# An antibody Fv against translation initiation factor 2 subunit beta

The starting design was an antibody Fv seated across two cysteine-bearing loops of translation initiation factor 2 subunit beta from Staphylothermus marinus, with its VH framework against a helix. All structures and binding effects here were computed, not measured.

Target: MTRRIRDYKFEELLERAYSKLPARTVSKETFEVPRAEVMFVGGKTLILNFKQITDVINRDPKILQRYFVKELGVPAYMNESGQLILQGRFSSHVINRLIDLFVKKYVICPTCGSRFTKLIKKGKVFILKCEACGAETTLEAF

Starting design: VH: QVQLVQSGAEVKKPGASVKVSCKAFGYTSTDYLMHWVRQAPGQGLEWVGWINMGRGKTRYAQKFQGRVTMTRDTSISTAYMELSRLRSDDTAVYYCARHPIGPGAPKFSWGQGTMVTVSS VL: DIQMTQSPSSVSASVGDRVTIACQASQYIDDYLNWYQQRPGKAPQLLIYKASNLHSGVPSRFSGSGSGTDFTLTINSLQPEDFATYYCQQLYNGLSTFGGGTKLEIK

Predicted complex (target, then binder):
Amino acid sequence: MTRRIRDYKFEELLERAYSKLPARTVSKETFEVPRAEVMFVGGKTLILNFKQITDVINRDPKILQRYFVKELGVPAYMNESGQLILQGRFSSHVINRLIDLFVKKYVICPTCGSRFTKLIKKGKVFILKCEACGAETTLEAF
Amino acid sequence: QVQLVQSGAEVKKPGASVKVSCKAFGYTSTDYLMHWVRQAPGQGLEWVGWINMGRGKTRYAQKFQGRVTMTRDTSISTAYMELSRLRSDDTAVYYCARHPIGPGAPKFSWGQGTMVTVSS
Amino acid sequence: DIQMTQSPSSVSASVGDRVTIACQASQYIDDYLNWYQQRPGKAPQLLIYKASNLHSGVPSRFSGSGSGTDFTLTINSLQPEDFATYYCQQLYNGLSTFGGGTKLEIK
Repeated sequence: MTRRIRDYKFEELLERAYSKLPARTVSKETFEVPRAEVMFVGGKTLILNFKQITDVINRDPKILQRYFVKELGVPAYMNESGQLILQGRFSSHVINRLIDLFVKKYVICPTCGSRFTKLIKKGKVFILKCEACGAETTLEAF
Repeated sequence: QVQLVQSGAEVKKPGASVKVSCKAFGYTSTDYLMHWVRQAPGQGLEWVGWINMGRGKTRYAQKFQGRVTMTRDTSISTAYMELSRLRSDDTAVYYCARHPIGPGAPKFSWGQGTMVTVSS
Repeated sequence: DIQMTQSPSSVSASVGDRVTIACQASQYIDDYLNWYQQRPGKAPQLLIYKASNLHSGVPSRFSGSGSGTDFTLTINSLQPEDFATYYCQQLYNGLSTFGGGTKLEIK
């Protein structure tokens, strides 16, 4: 709300108002990738929260699915519930390490550290394009 | 709505250092770059650098490399710019500017500016 | 460093005129270019981000265009409050530079 009070150094009034409130912990929104929830069924590995993970890192689930297929060398399928099913038994440690490597290489801008990036396929490569600093990084496509 | 409030004017002698602060109100996410931009009297805008508030990474204009240090304290939503070995041609208004990136309409904002005067 | 050449350095115009301000980058910057308005004694304010996107609250008479190296800011039907200095800023590949500015004066 903006009123005539702004004519008298709005920034100073805002600071004064904050100083009169009881001490509050300023809430911080932290970017953290959820840990994979892994379950084994019949020689297969299910990543129960796969869709949640891809939503948090803002990537098409098919991209991360293809990454797992390439890195683990097994077929992978995503069911209607948004879970990823891998042929074979893989510990949660292995799964989470692969997710962390994917995020570090294919999500986080290596120039400024921002997670706000786009991954664009151009021919045989990916271009990681940072929305925060404009940097472009050429990466191996999979 | 994000408001950026900067520390007060400073008068310094050549060779000294100055540290300017910029506190963000009304927004607690660290998913943005804080830019620092200066403007000498009667001159245009000059980019000094940025700091990623969440990760602490920095980039500086080549002109300031070795003399500028940008830091932040995320617990109080505050960015800092320290410029050392001051010269008379560092006299300028120093602005902080928030550059968010992400889904939705971006909320760009500028601080009110901090006058730094370097004189013998 | 990418140089931003902004032209003209000043322009004199009347209320109602159409004004076009140009920025040219010394190398390719895709669409990583912002436009700012600065009134005397005030902090700059964002008008256009990513070459053509109107910032919240900016009147529709402002528009931006271009990509690569050549960019324009257009003000249709100039208003009294538009007399200010305008700057372009590139934000490509982790660095940034400003153009020299264009002072828009009333006739």

Numbering is sequential along each chain; binder residues carry VH or VL, and unlabelled residues are the target's. VH Leu33, VH Trp50, VH Asn52 and VL Gly94 gathered around Cys112 and Cys133. Salt bridges joined VH Asp31 to Arg115 and VL Asp30 to Lys129, while VH Phe25 lay on the helix at Leu14, Glu15 and Tyr18. Each trial began from the parent, the best design so far.

## CDR-H3 and the CDR-H2 edge

The first trial made VH Gly104→Ser, at a CDR-H3 position with no steady contact. Versus the parent, this variant was predicted to be the stronger binder, and it was carried forward. The serine only grazed Phe116, and VH Ile101 left Ala132, so the contacts explained little.

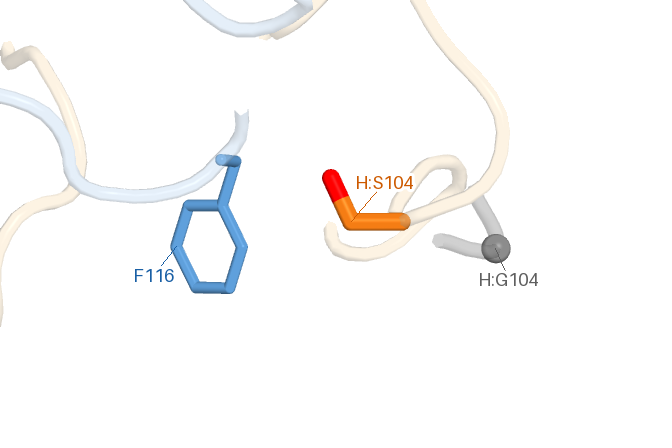
VH Gly104→Ser beside Phe116, with the old side chain gray, the new one orange and target residues blue. In every panel, a dashed line is a polar contact in that particular model; the description keeps to bonds found in a majority of the models.

VH Lys57→Ile replaced a CDR-H2 lysine that hydrogen-bonded to the Pro110 backbone and leaned on Cys112. What we saw was far looser predicted binding. No reliable pose emerged, perhaps because this parent depended on that hydrogen bond.

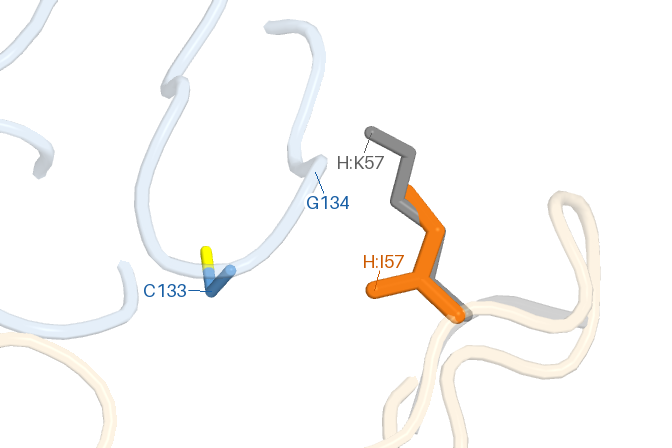
VH Lys57→Ile near Cys133 and Gly134, with the old binder overlaid on the new pose.

Next, VH Lys57→Ile came with VH Gly54→Lys and VH His99→Phe, two positions without steady contacts. With these introduced, predicted affinity fell. The isoleucine skimmed Thr111 through Gly113, VH Lys54 bonded to the Thr30 backbone, and the pose shifted, costing helix contacts that may have mattered.

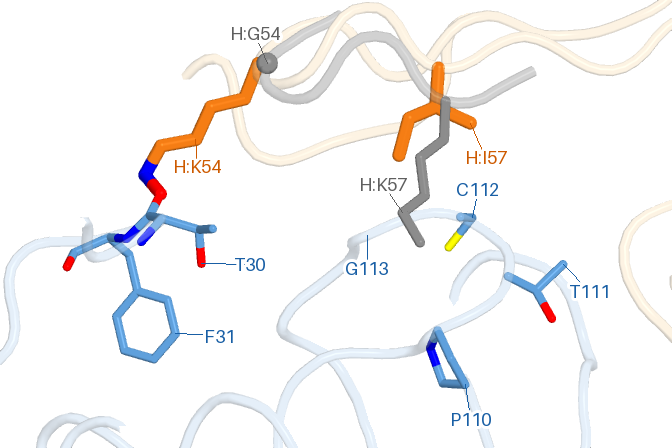
VH Lys57→Ile and VH Gly54→Lys with Thr30, Phe31 and Pro110 through Gly113.

Another trial combined VH Lys57→Ile with VH Pro100→Ser and VH Ile101→Gly. The proline had brushed Glu131 and Ala132, and VH Ile101 had held Glu131 through packing and a backbone hydrogen bond. This variant performed better than the parent in the prediction and replaced it. VH Ile57 rested on Cys112, both new CDR-H3 residues grazed Phe116, and VH His99 bonded to the Ala132 backbone. A slimmer CDR-H3 may have settled differently, though no substitution could take sole credit.

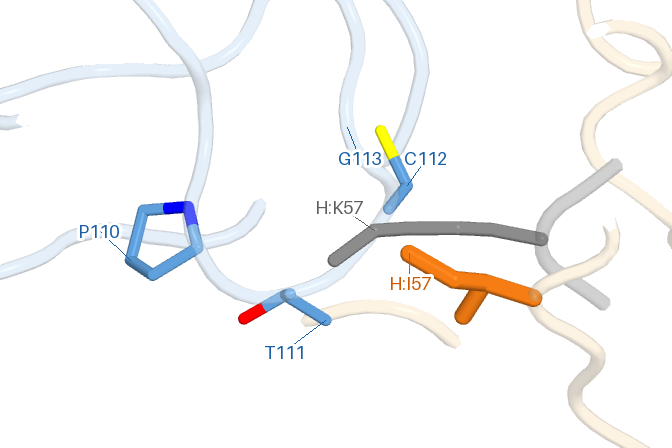
VH Lys57→Ile beside Pro110 through Gly113.

VH Ser100→Pro then restored the proline where serine had grazed Phe116. Predicted binding improved slightly, making this the parent. The proline found no steady contact but may have stiffened the loop; evidently the serine had been unnecessary.

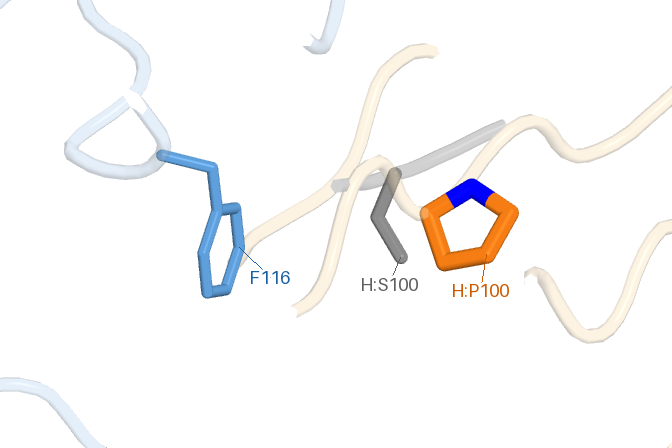
VH Ser100→Pro near Phe116.

## Around Cys112 and Cys133

VH Ile57→Lys put lysine back where isoleucine rested on Cys112. The modelled interface became weaker. The Pro110 hydrogen bond returned, but the pose shifted and VH Phe25 left Glu15 and Tyr18. The preference here apparently depended on CDR-H3: lysine alongside VH Ile101, isoleucine alongside VH Gly101.

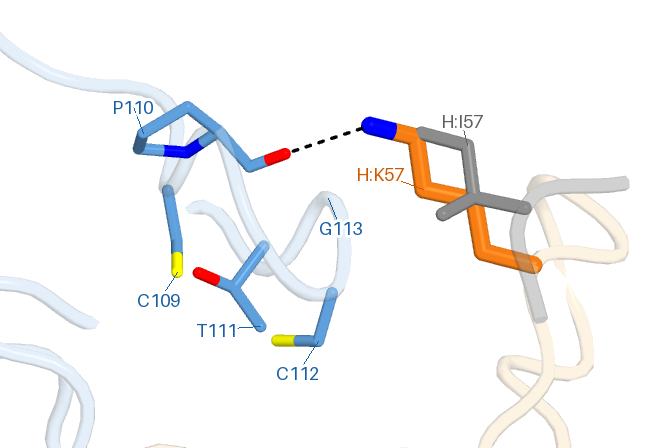
VH Ile57→Lys beside Cys109 through Gly113.

VL Gly94→Ser altered a CDR-L3 glycine whose backbone bonded to that of Cys133. Versus the parent, it was predicted to be the weaker binder. Serine kept the bond and pressed against Cys133, while VH Leu33 and VH Trp50 lost that residue, suggesting that even a small side chain crowded them out.

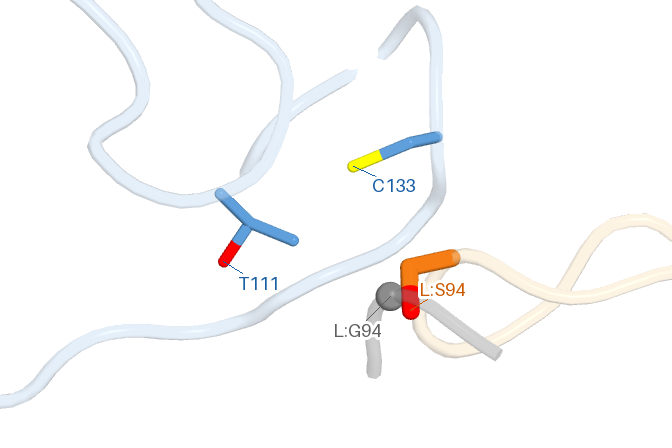
VL Gly94→Ser with Thr111 and Cys133.

VH Arg55→Ile exchanged a CDR-H2 arginine lying against Gly113. We saw looser computed binding. Isoleucine scarcely reached Cys112 and Gly113, and VH Leu33 and VH Trp50 slipped off Cys133. The shorter, branched side chain probably covered this loop less well.

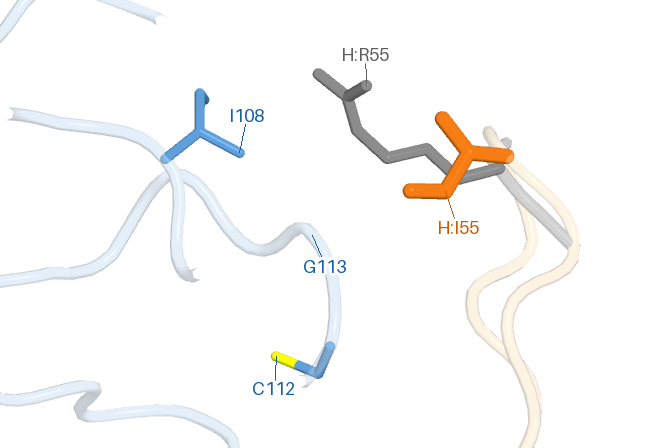
VH Arg55→Ile with Ile108, Cys112 and Gly113.

VH Gly101→Tyr placed a ring where glycine had lightly touched Phe116, Glu131 and Ala132. With it introduced, predicted affinity fell. The tyrosine met Ala135 in a different pose, as though the parent's arrangement had no room for it.

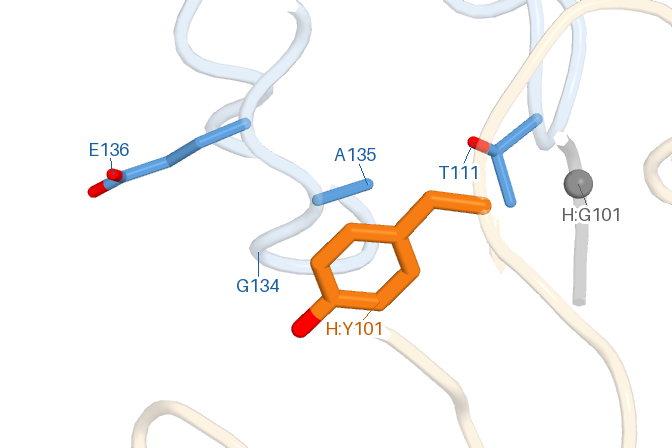
VH Gly101→Tyr near Thr111 and Gly134 through Glu136, with the old binder overlaid on the new pose.

VH Leu33→Ile changed a CDR-H1 leucine spanning Cys112, Ala132 and Cys133. The variant was predicted to perform worse than the parent. Isoleucine retained only Cys112; branching nearer the backbone probably spoiled the fit across both loops, despite similar hydrophobicity.

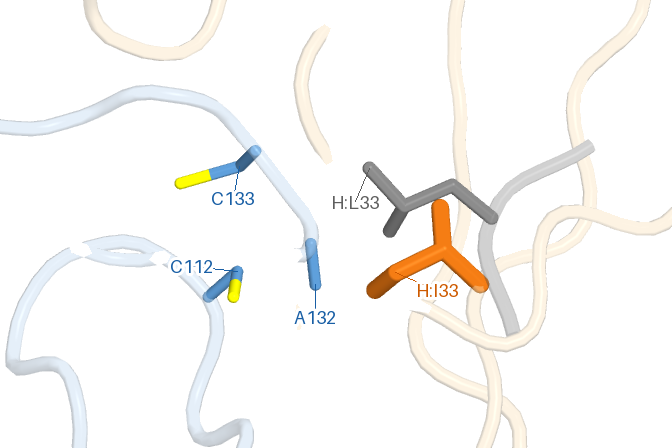
VH Leu33→Ile with Cys112, Ala132 and Cys133.

## The VH loops and the rim

VH Ser104→Gly removed a serine that by now had no steady contact. Predicted binding stayed about the same, and the parent was kept. Glycine made no lasting contact either, so the serine's earlier benefit may have depended on the original CDR-H3.

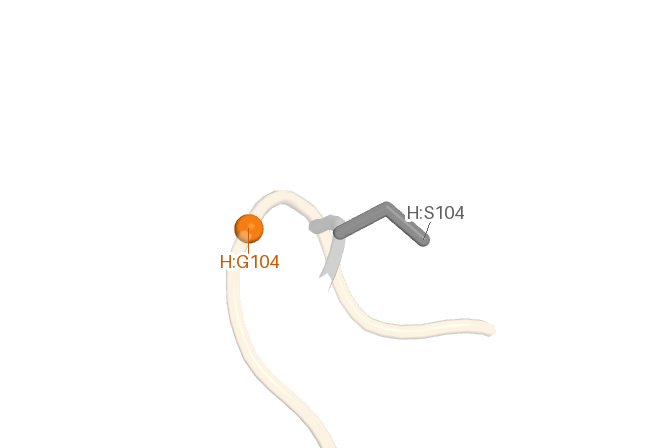
VH Ser104→Gly, with no target residue close enough to draw.

VH Asn52→Trp replaced the CDR-H2 asparagine bonded to the Cys112 backbone. The predicted interface became far weaker. There was no trustworthy pose; the bulky indole probably could neither fit nor reproduce the amide's hydrogen bond.

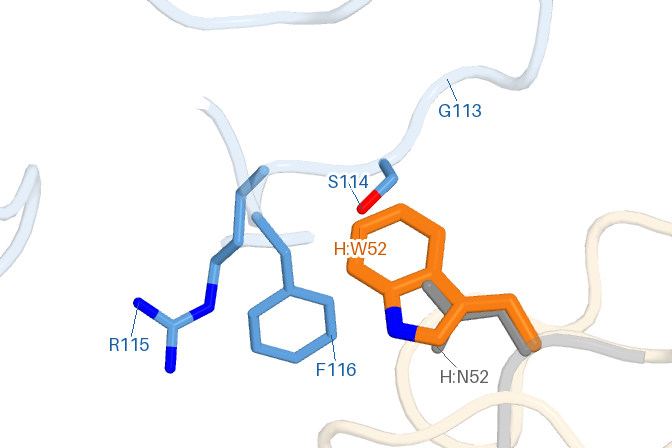
VH Asn52→Trp near Gly113 through Phe116, with the old binder overlaid on the new pose.

VH Ser29→Leu enlarged a CDR-H1 residue resting on Glu29. It was modelled as about as good a binder as the parent, which stayed. Leucine still met Glu29, and a new backbone bond from VH Thr28 to Glu29 perhaps offset VH Asp31 losing Arg115 and Phe116.

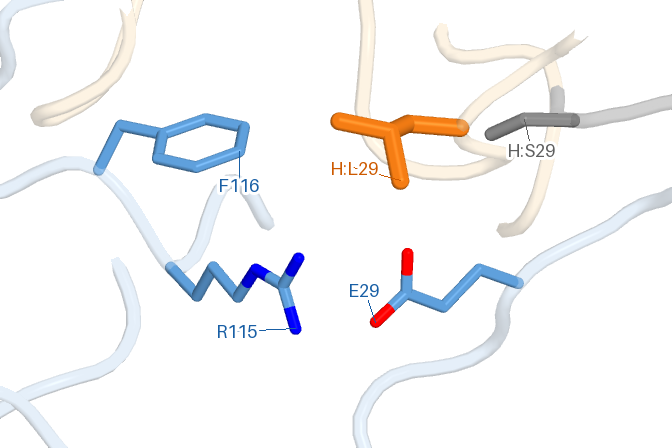
VH Ser29→Leu with Glu29, Arg115 and Phe116.

VH Thr28→Glu, VH Ile57→Tyr and VH Gly102→Val came together. The threonine had brushed Ser27 and Lys28, the isoleucine had sat on Cys112, and the glycine had grazed Phe116. We saw looser predicted binding. Tyrosine covered Thr111 through Gly113 and valine met Glu131, while glutamate found no steady partner. The pose shifted and VH Phe25 lost helix contacts, a possible cost traceable to no single substitution.

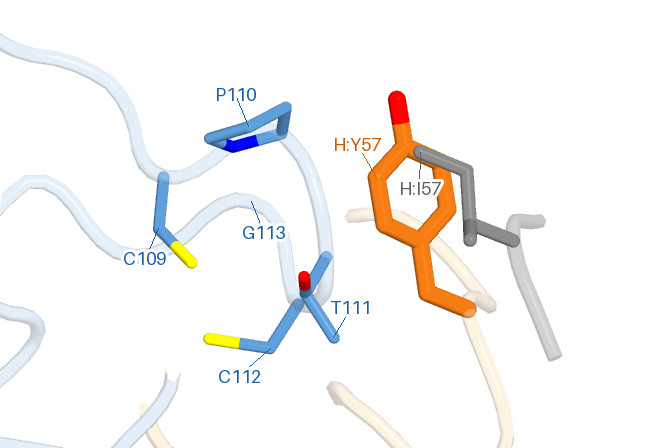
VH Ile57→Tyr beside Cys109 through Gly113.

## Where VH and VL meet the target

VL Gly94→Leu revisited the glycine bonded to the Cys133 backbone. With leucine introduced, predicted affinity fell sharply. No dependable pose was found. Taken with the serine result, this suggested a tight space or a backbone shape best suited to glycine.

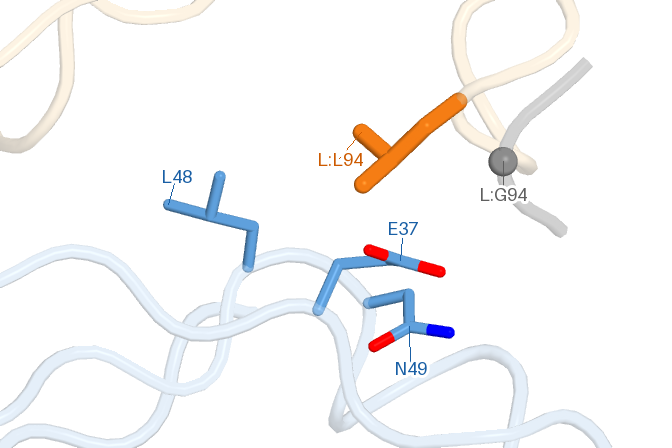
VL Gly94→Leu near Glu37, Leu48 and Asn49, with the old binder overlaid on the new pose.

VH Trp50→Thr, VH Asn52→Ser and VL Tyr32→Gln replaced, respectively, a ring on Cys112 and Cys133, an amide bonded to Cys112, and a ring on Gly134. The variant performed far worse than the parent in the prediction. It could not be placed with confidence, probably because several central contacts went at once.

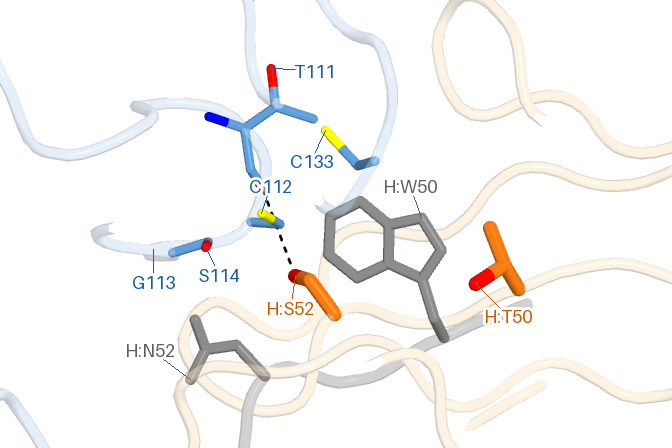
VH Asn52→Ser and VH Trp50→Thr with Thr111 through Ser114 and Cys133.

## CDR-H3 beside Glu131 and Ala132

VH Gly101→Met put a flexible side chain where glycine skimmed Phe116, Glu131 and Ala132. Computed binding weakened. Methionine reached Ser114 in a shifted pose, and VH Asp31 lost its salt bridge to Arg115. As with tyrosine, bulk here seemed to displace the binder.

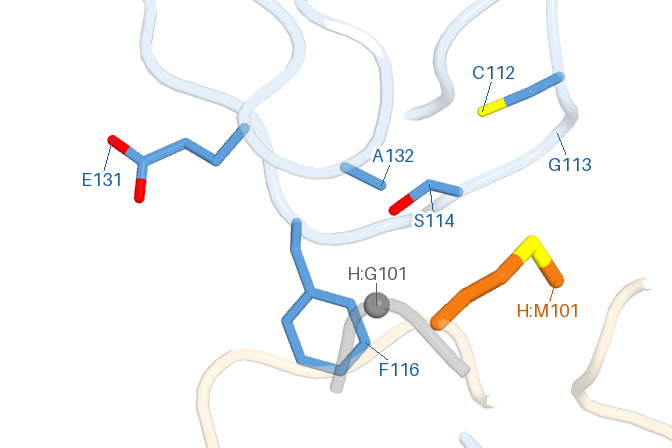
VH Gly101→Met with Ser114, Phe116, Glu131 and Ala132.

VH Ile57→Val, VH His99→Phe and VH Lys107→Arg were tried together. The isoleucine had rested on Cys112, the histidine had brushed Glu131 and Ala132, and the lysine had lacked steady contacts. The modelled interface became weaker. Valine kept Cys112 and the other two made no stable contact, leaving the decline unexplained.

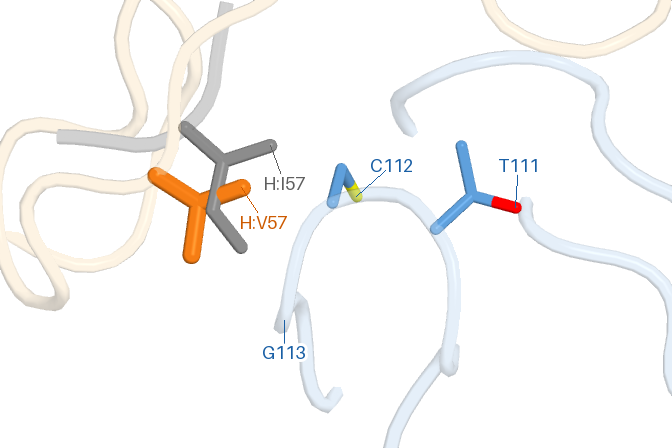
VH Ile57→Val beside Thr111, Cys112 and Gly113.

VH His99→Phe alone replaced that histidine at Glu131 and Ala132. The variant was predicted to bind about as well as the parent, which was retained. Phenylalanine had no steady partner, suggesting that the histidine's light contacts were dispensable and that the preceding decline involved the other substitutions.

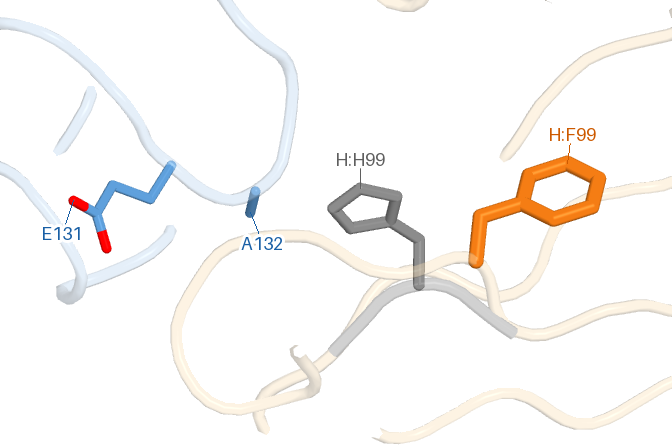
VH His99→Phe near Glu131 and Ala132.

## The whole interface

The best design overall: VH: QVQLVQSGAEVKKPGASVKVSCKAFGYTSTDYLMHWVRQAPGQGLEWVGWINMGRGITRYAQKFQGRVTMTRDTSISTAYMELSRLRSDDTAVYYCARHPGGPSAPKFSWGQGTMVTVSS VL: DIQMTQSPSSVSASVGDRVTIACQASQYIDDYLNWYQQRPGKAPQLLIYKASNLHSGVPSRFSGSGSGTDFTLTINSLQPEDFATYYCQQLYNGLSTFGGGTKLEIK

It carried VH Lys57→Ile, VH Ile101→Gly and VH Gly104→Ser. It was predicted to bind far better than the start, with moderate confidence in the modelled interface.

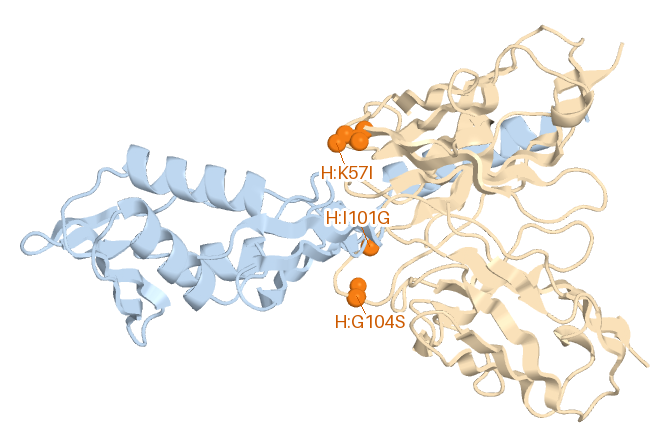
The final complex, with the target pale blue, the binder pale orange and side chains differing from the start as orange spheres.

The predictions favored a close fit around Cys112 and Cys133: hydrophobic packing from VH Leu33 and probably VH Trp50, a compact hydrogen-bonding amide at VH Asn52, a long side chain at VH Arg55, and bare backbone at VL Gly94. VH Ile57 was favored only in designs that also carried VH Gly101. Around this core, VH Phe25 covered the helix, and VH Asp31, VL Asp30 and VL Lys50 paired with Arg115, Lys129 and Glu131, although none was tested by substitution.

VH positions 29, 99 and 104 tolerated the alternatives tried. The predictions argued against added bulk at VH 52, VH 101 or VL 94, against isoleucine at VH 33 or VH 55, and against stripping several central contacts at once.